Designing a nanobody against a HotDog ACOT-type domain-containing protein

The target is a HotDog ACOT-type domain-containing protein from Eubacteriales.

Target sequence: MELATRKFVRPEHLNHHQTLYAGYISECMTEAAFIALACTLGHTDHVVLAAMNDIRITKPTKAGEIVELFWEVSHVGTTSVEFRITGQSMLNQENRFSGKIVFVTVDDEGKKTPHHLKS

Starting nanobody, numbered sequentially along the chain: DVQLVESGGGLVQPGGSLRLSCAASGDISNIVLMGWYRQAPGKQRELVATISSDGYTNYADSVKGRFTISRDNAKNTVYLQMNSLRPEDTAVYYCNAISEIRPDLFIHYWGQGTLVTVSS

Predicted starting complex, target first:
């Protein structure tokens, strides 16, 4: 797995139970997936986020923690690429959440087109 | 650069208490998190406790209820109050500081360590 980004968890990122808000987790995972896409394709042009699958929050995260978001390619289709994103505590490497993000490559008219990545 | 100076280690009997201090100096304005790690002989360095610049604390399960991390912002110093010490708490304790120098870009700083020995 490769590191995409790190996030310092602040109070505004929390739900009313004082743990990391699921909406913010999804935002961080999307950002990490775009970084993964840039690393894999060399660009982010002519792509559409098609799906977010298997989002799991396995343990709570609190303010004052730093979360590291890691990525790996989990599937390569003809016109698509799927990344597995994992969020870990930087302090103890404990897994906190995970999910899968799918991008589809498109042409100027928005139609699916091959990306030519090797599977 | 950030410099971290630890103090307060020593020899203590089981059930005893010690208070560690870590004074930060240098380019401290970007520090978002300070804390303590420990490393026992033959073991990996492990998290003990952290405190954010806003005062949020986190503890390893093995020390919850026995150790308390605190901060004196005027002195740029963090403290680790260690109560009910056990032989398994014997380790070199390292102060850590993390600076956020740009959004989502973090640098770690470490102290030289202070030895805590818990034995009869």
């Amino acid at each position: 797995m490769e590191l995409a980004t790190r996030k310092f968890v602040r109070p505004e990122h929390l739900n009313h139970h004082q743990t990391l808000y699921a909406g913010y987790i999804s935002e961080c995972m999307t950002e990490a997936a775009f970084i993964a896409l840039a690393c894999t394709l060399g660009h982010t042009d002519h792509v559409v986020l098609a799906a977010m699958n298997d989002i799991r929050i396995t343990k709570p995260t609190k303010a004052g923690e730093i979360v590291e978001l890691f990525w790996e390619v989990s599937h390569v289709g003809t016109t698509s690429v799927e990344f597995r994103i994992t969020g870990q505590s930087m302090l103890n490497q404990e897994n906190r959440f995970s999910g899968k993000i799918v991008f589809v490559t498109v042409d100027d008219e928005g139609k699916k087109t091959p990306h030519h990545l090797k599977s | 650069d950030v410099q971290l100076v630890e103090s307060g280690g020593g020899l203590v009997q089981p059930g005893g208490s010690l208070r560690l201090s870590c004074a930060a100096s240098g380019d401290i304005s970007n520090i978002v998190l300070m804390g303590w790690y420990r490393q026992a002989p033959g073991k990996q360095r492990e998290l003990v406790a952290t405190i954010s610049s806003d005062g949020y604390t986190n503890y390893a399960d093995s020390v919850k209820g026995r150790f308390t991390i605190s901060r004196d912002n005027a002195k740029n110093t963090v403290y680790l109050q260690m109560n009910s010490l056990r032989p398994e708490d014997t380790a070199v304790y390292y102060c850590n500081a993390i600076s956020e120098i740009r959004p989502d870009l973090f640098i770690h700083y470490w102290g030289q360590g202070t030895l805590v020995t818990v034995s009869s």

All structures and outcomes here come from computational prediction, and real binding may differ.

1. In the starting design, our initial template, CDR3 residue D104 rests against target R6 and forms a salt bridge with K7, close to the target's like-charged E31. Is predicted binding increased, decreased or unchanged by D104W? Result: Greatly decreased. The variant has no reliable binding pose. A bulky indole probably fits badly among these charged side chains.

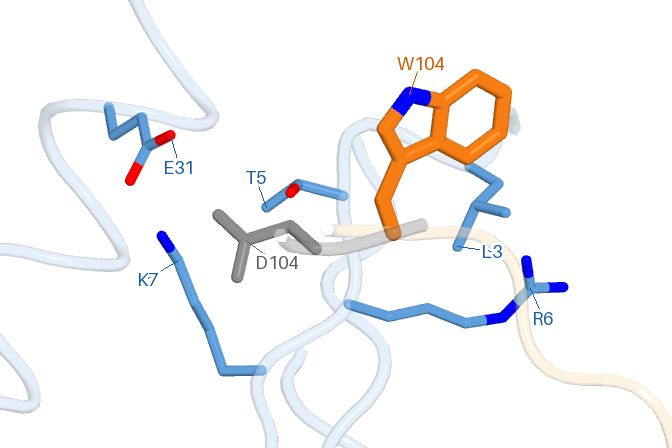
D104W near target R6, K7 and E31, with the old side chain gray, the new one orange and target residues blue. Here and below, any dashes link polar atoms that lie close in one sampled model; some don't hold up in repeat predictions, and the text doesn't count them.

2. Y56 in CDR2 lies against target P11 and A63, while F106 in CDR3 contacts target R6, F8 and I66. True or false: Y56E with F106G would boost predicted affinity. Result: False; it falls sharply. No convincing complex emerges. Removing both aromatic rings probably strips away important packing, though their shares cannot be separated.

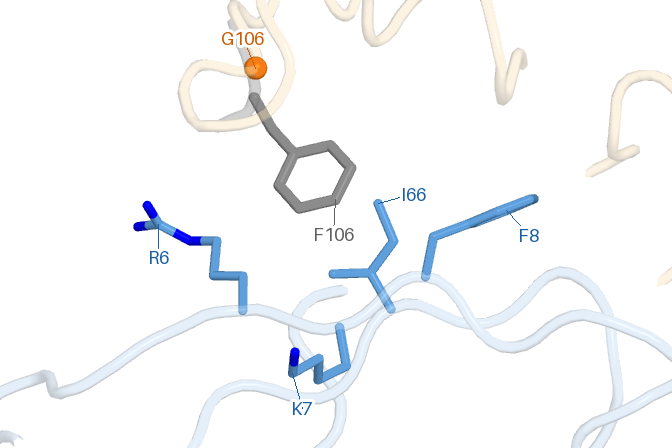
F106G, overlaid on the template's pose, with target R6, K7, F8 and I66.

3. V32 in CDR1 packs against target F8, and S52 in CDR2 grazes target F8 and G64. How does V32W with S52E look for predicted binding? Result: Very poor. The nanobody can no longer be placed with confidence. Tryptophan may crowd the target's ring, or glutamate may bring an unpaired charge against a nonpolar surface.

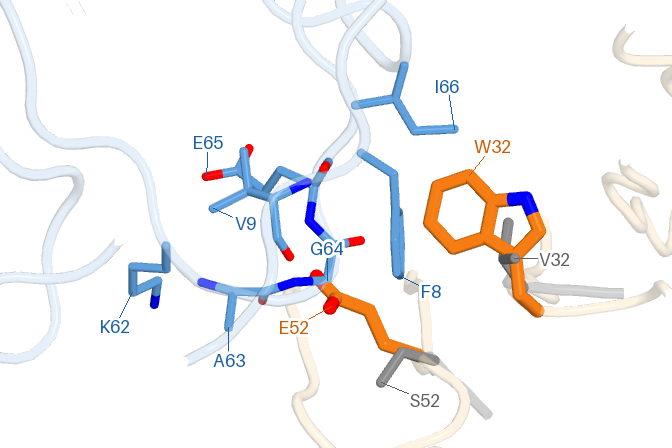
V32W and S52E, overlaid on the template's pose, near target F8 and G64.

4. V32 contacts target F8, and I98 in CDR3 meets target I66. Does V32T with I98M increase predicted binding, decrease it or leave it unchanged? Result: A large decrease. Modest as the mutations look, the pose becomes uncertain. Threonine trades a methyl for a hydroxyl, and methionine trades a branched shape for a flexible chain; either could loosen a snug hydrophobic fit.

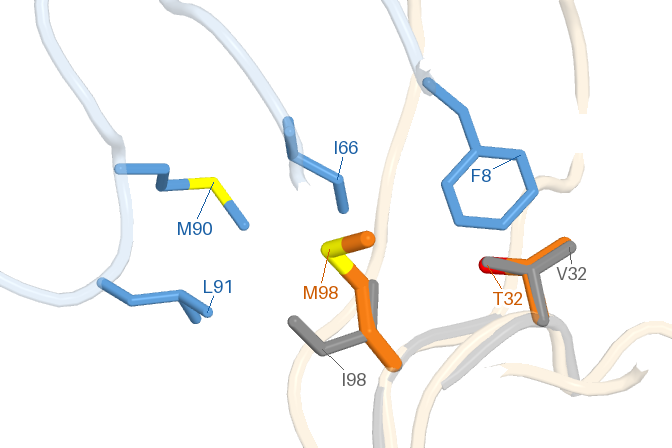
I98M and V32T, overlaid on the template's pose, with target F8, I66, M90 and L91.

5. Return to D104, beside target R6, K7 and E31. True or false: D104N would raise predicted affinity. Result: False; it stays about level, and we keep the template. N104 still touches target R6 but has no salt bridge. Losing the attraction to K7 may be offset by losing the repulsion from E31.

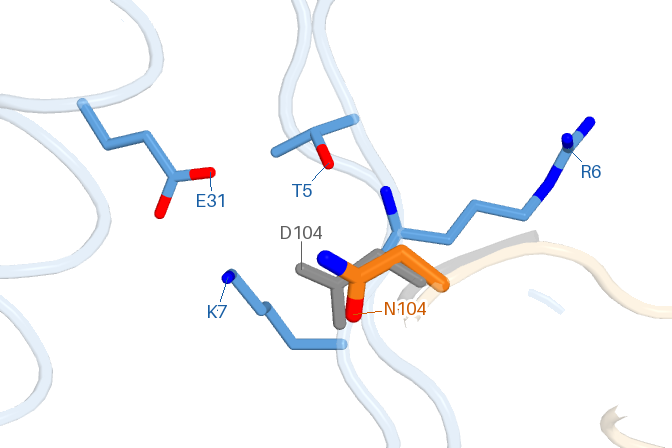
D104N with target T5, R6, K7 and E31.

6. V32 and F106 both touch target F8, and F106 also reaches target R6 and I66. What is the outlook for V32W with F106W? Result: Predicted binding deteriorates badly. No dependable pose remains. Tryptophan preserves hydrophobic character, so size is the likelier problem, at either position or both.

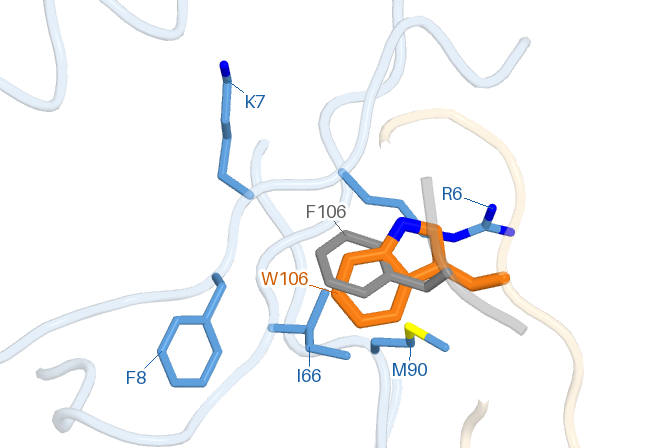
F106W with target R6, K7, F8, I66 and M90.

7. E100 in CDR3 forms a salt bridge with target R10. Would you class predicted binding after E100D as increased, decreased or unchanged? Result: Decreased, and by a lot. The variant finds no settled position on the target. Aspartate keeps the charge but is one methylene shorter, which suggests that reach and geometry matter to this salt bridge.

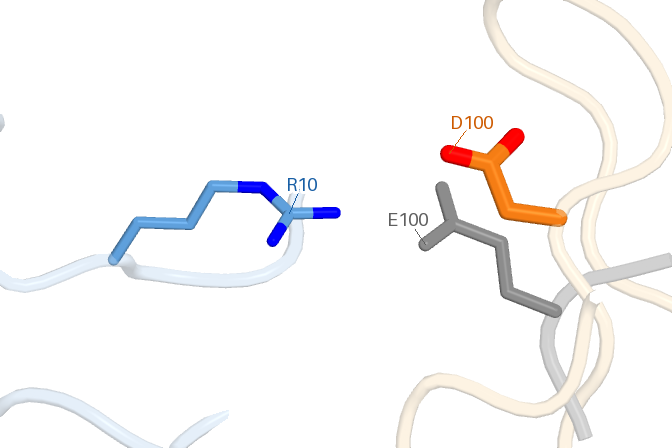
E100D with target R10.

8. N58 in CDR2 touches target E65, and D104 pairs with target K7 near R6 and E31. True or false: N58Y with D104S would strengthen predicted binding. Result: True, and this variant becomes the template. Y58 packs against target L91, while S104 hydrogen-bonds to target K7 and the backbone of R6. Binder D54 gains contact with target P11, and binder L33 and T50 draw back from L91. The ring plausibly covers the leucine well, and serine offers polar bonding without a charge near E31, but neither mutation can take sole credit.

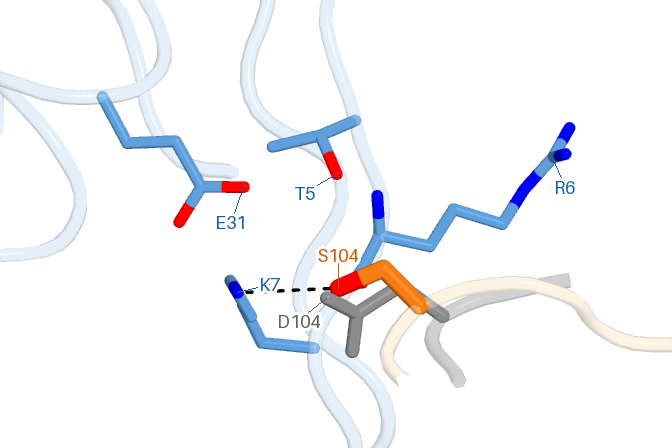
D104S with target T5, R6, K7 and E31.

9. V32 sits against target F8, and S104 now hydrogen-bonds to target R6 and K7. How does V32I with S104N look? Result: Poor; predicted binding weakens. I32 still meets F8, but N104 only rests against K7, without serine's hydrogen bonds. Their loss is a plausible cause, although isoleucine's extra bulk may contribute.

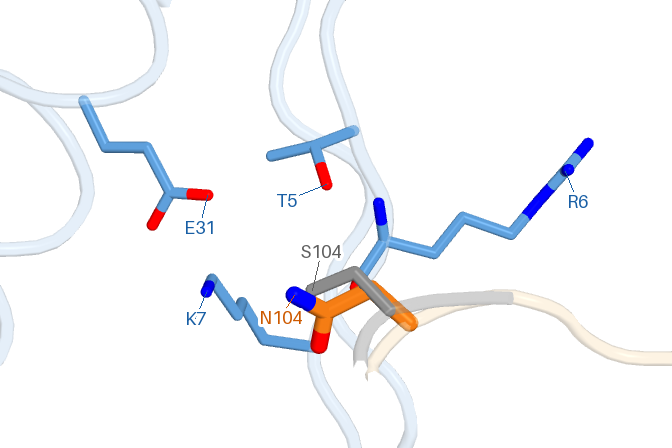
S104N with target T5, R6, K7 and E31.

10. L33 in CDR1 lightly brushes target G64, I66 and L91, and S52 now packs against target F8. Is predicted binding higher, lower or unchanged with L33T and S52M? Result: Much lower. No credible pose is found. Methionine may be too long for serine's space, or threonine may remove hydrophobic support that matters more than leucine's light contacts suggest.

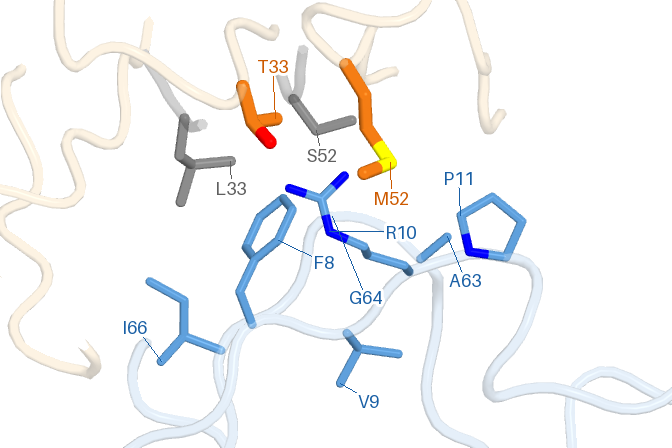
S52M and L33T near target F8, G64 and I66.

11. H108 in CDR3 makes only glancing contact with target M90. True or false: H108F would boost predicted affinity. Result: True, it goes up, and F108 joins the template. The new ring packs against target M90 and R6. Being larger and less polar than histidine, phenylalanine probably makes a better partner for methionine and the hydrocarbon stem of arginine.

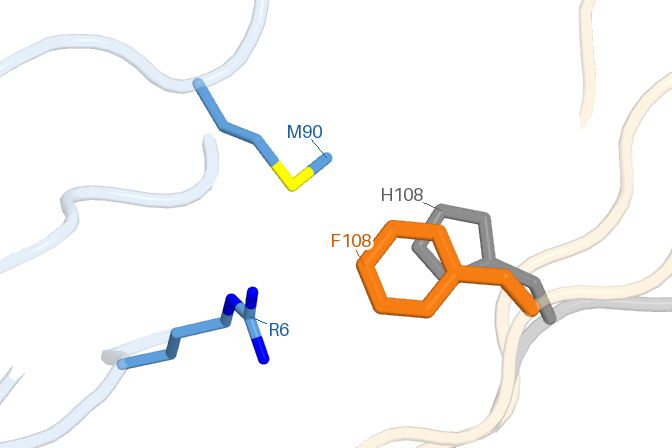
H108F with target R6 and M90.

12. In the current template, CDR2 residue D54 only skims target P11. How does D54E look for predicted binding? Result: Unremarkable, with little change, so the template stands. The longer E54 does pack against P11, but that contact apparently adds little by itself.

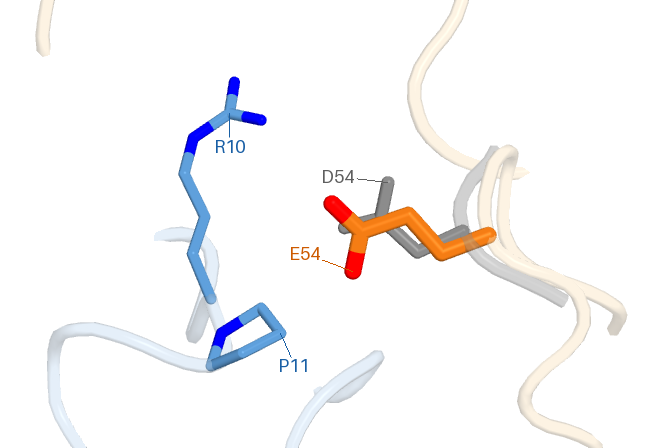
D54E with target R10 and P11.

13. D54 still just reaches target P11, while R102 in CDR3 has no lasting contact with the target. Does D54E with R102L increase predicted binding, decrease it or leave it unchanged? Result: Essentially unchanged, and neither is adopted here. E54 again meets P11, and L102 finds no stable partner. Since D54E alone behaves similarly, position 102 seems to contribute little.

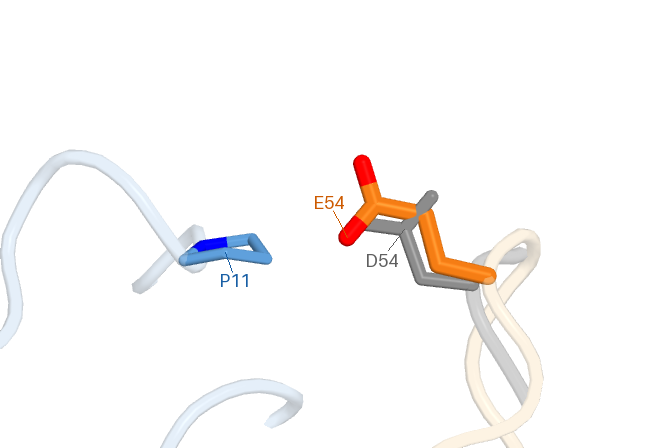
D54E with target P11.

14. Y56 lies across target P11 and A63. True or false: Y56N would improve predicted affinity. Result: False; it goes down. N56 hydrogen-bonds to the backbone of target A63, and binder S52 gains contact with target G64, but position 56 no longer covers P11. Aromatic rings pack well on proline, and the new contacts apparently cannot make up for that loss.

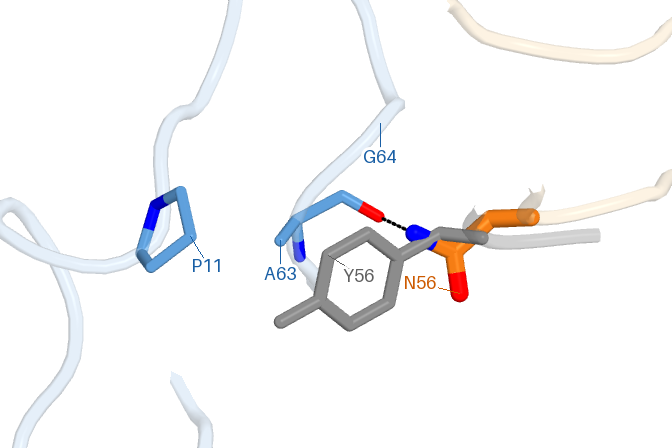
Y56N with target P11, A63 and G64.

15. S53 in CDR2 sits at the very edge of target F8. What are the prospects for S53G? Result: Predicted binding stays about the same, and serine is retained. G53 makes no consistent contact, and neighboring S52 loses its packing on F8. The serine side chain at 53 seems to offer little.

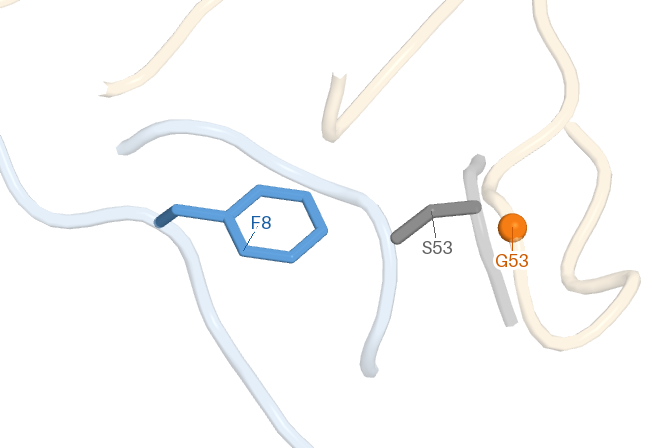
S53G with target F8.

16. D54 grazes target P11, while Y56 covers both P11 and A63. Is predicted binding increased, decreased or unchanged by D54N with Y56D? Result: Strongly decreased. N54 remains marginal, and D56 touches only A63. As with Y56N, losing the ring over proline is a likely cost; the new charge at 56 or the mutation at 54 may deepen it.

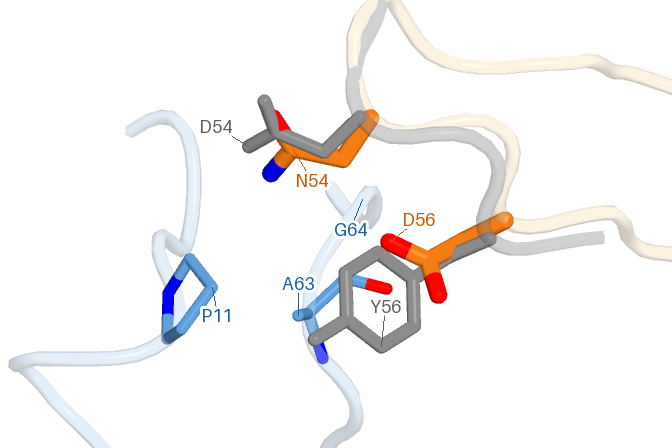
Y56D and D54N with target P11, A63 and G64.

17. S53 and D54 make only faint contact with target F8 and P11, respectively. True or false: S53V with D54E would raise predicted affinity. Result: True, and both enter the template. V53 packs against F8, E54 against P11, and binder L33 settles onto target I66. Because D54E alone changes little, valine probably drives the gain by adding nonpolar surface against F8, though it may depend on its new neighbor.

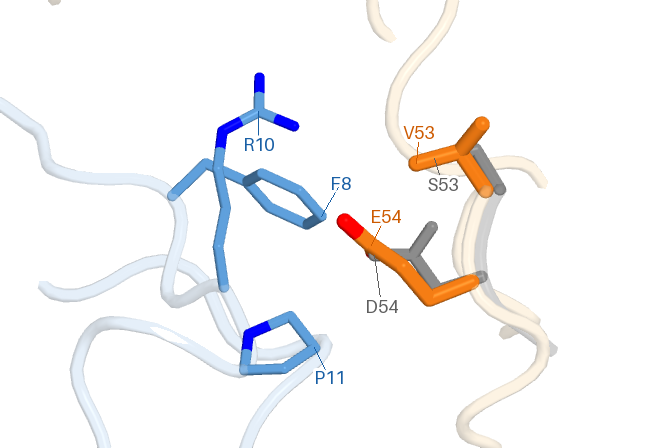
D54E and S53V with target F8, R10 and P11.

18. Y58 rests on target L91. How does Y58V look for predicted binding? Result: Poor; it deteriorates, and tyrosine stays. V58 still touches L91, but binder V53 loses its packing on target F8. The smaller side chain may cover the leucine less fully and let CDR2 shift.

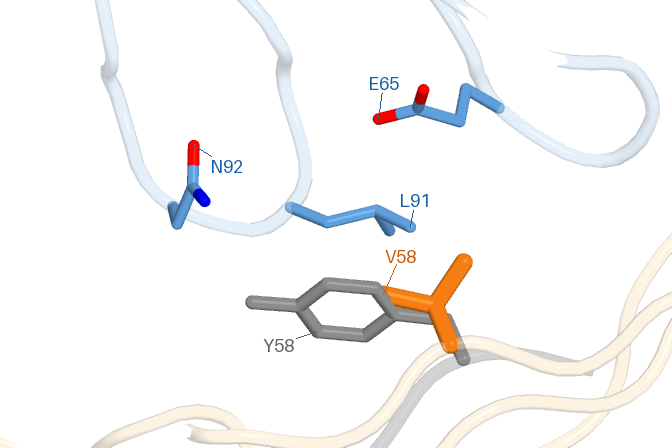
Y58V with target E65, L91 and N92.

The best design overall is variant 17, carrying S53V, D54E, N58Y, D104S and H108F. It is predicted to bind far better than the starting nanobody, with moderate confidence in the modelled interface.

Final sequence: DVQLVESGGGLVQPGGSLRLSCAASGDISNIVLMGWYRQAPGKQRELVATISVEGYTYYADSVKGRFTISRDNAKNTVYLQMNSLRPEDTAVYYCNAISEIRPSLFIFYWGQGTLVTVSS

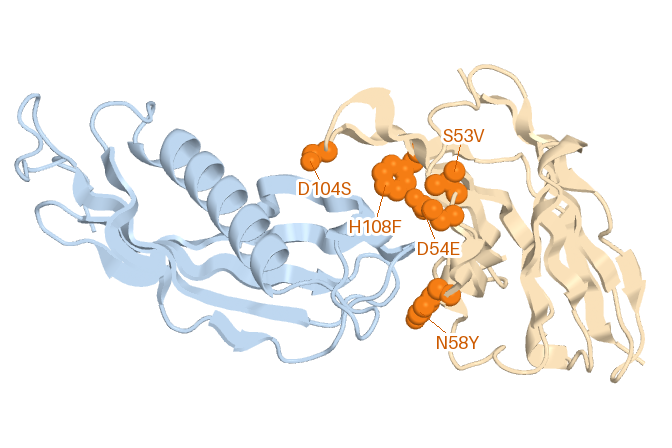
The final complex, with the target pale blue, the binder pale orange and the side chains that differ from the start shown as orange spheres.

So what does this target want from a binder? The predictions favor closely fitted, largely nonpolar cover for its strand residues F8 and I66. Binder V32, S52, V53 and F106 gather around F8, while L33, I98 and F106 meet I66. Around that center, they favor aromatic rings: Y56 over target P11 and A63, F108 against target M90, and Y58 on target L91, alongside framework residue L47.

Among polar contacts, the predictions favor glutamate at binder position 100, long enough to pair with target R10. A small, neutral serine at 104, introduced together with Y58, supplies hydrogen bonds to target R6 and K7. Binder positions 54 and 102 appear more forgiving.

The predictions argue against shortening E100, putting tryptophan at 104, or replacing the tyrosines at 56 and 58 with small side chains. They also suggest caution at binder positions 32, 33, 52, 98 and 106, where every variant tried fares worse, although paired mutations leave the individual blame uncertain.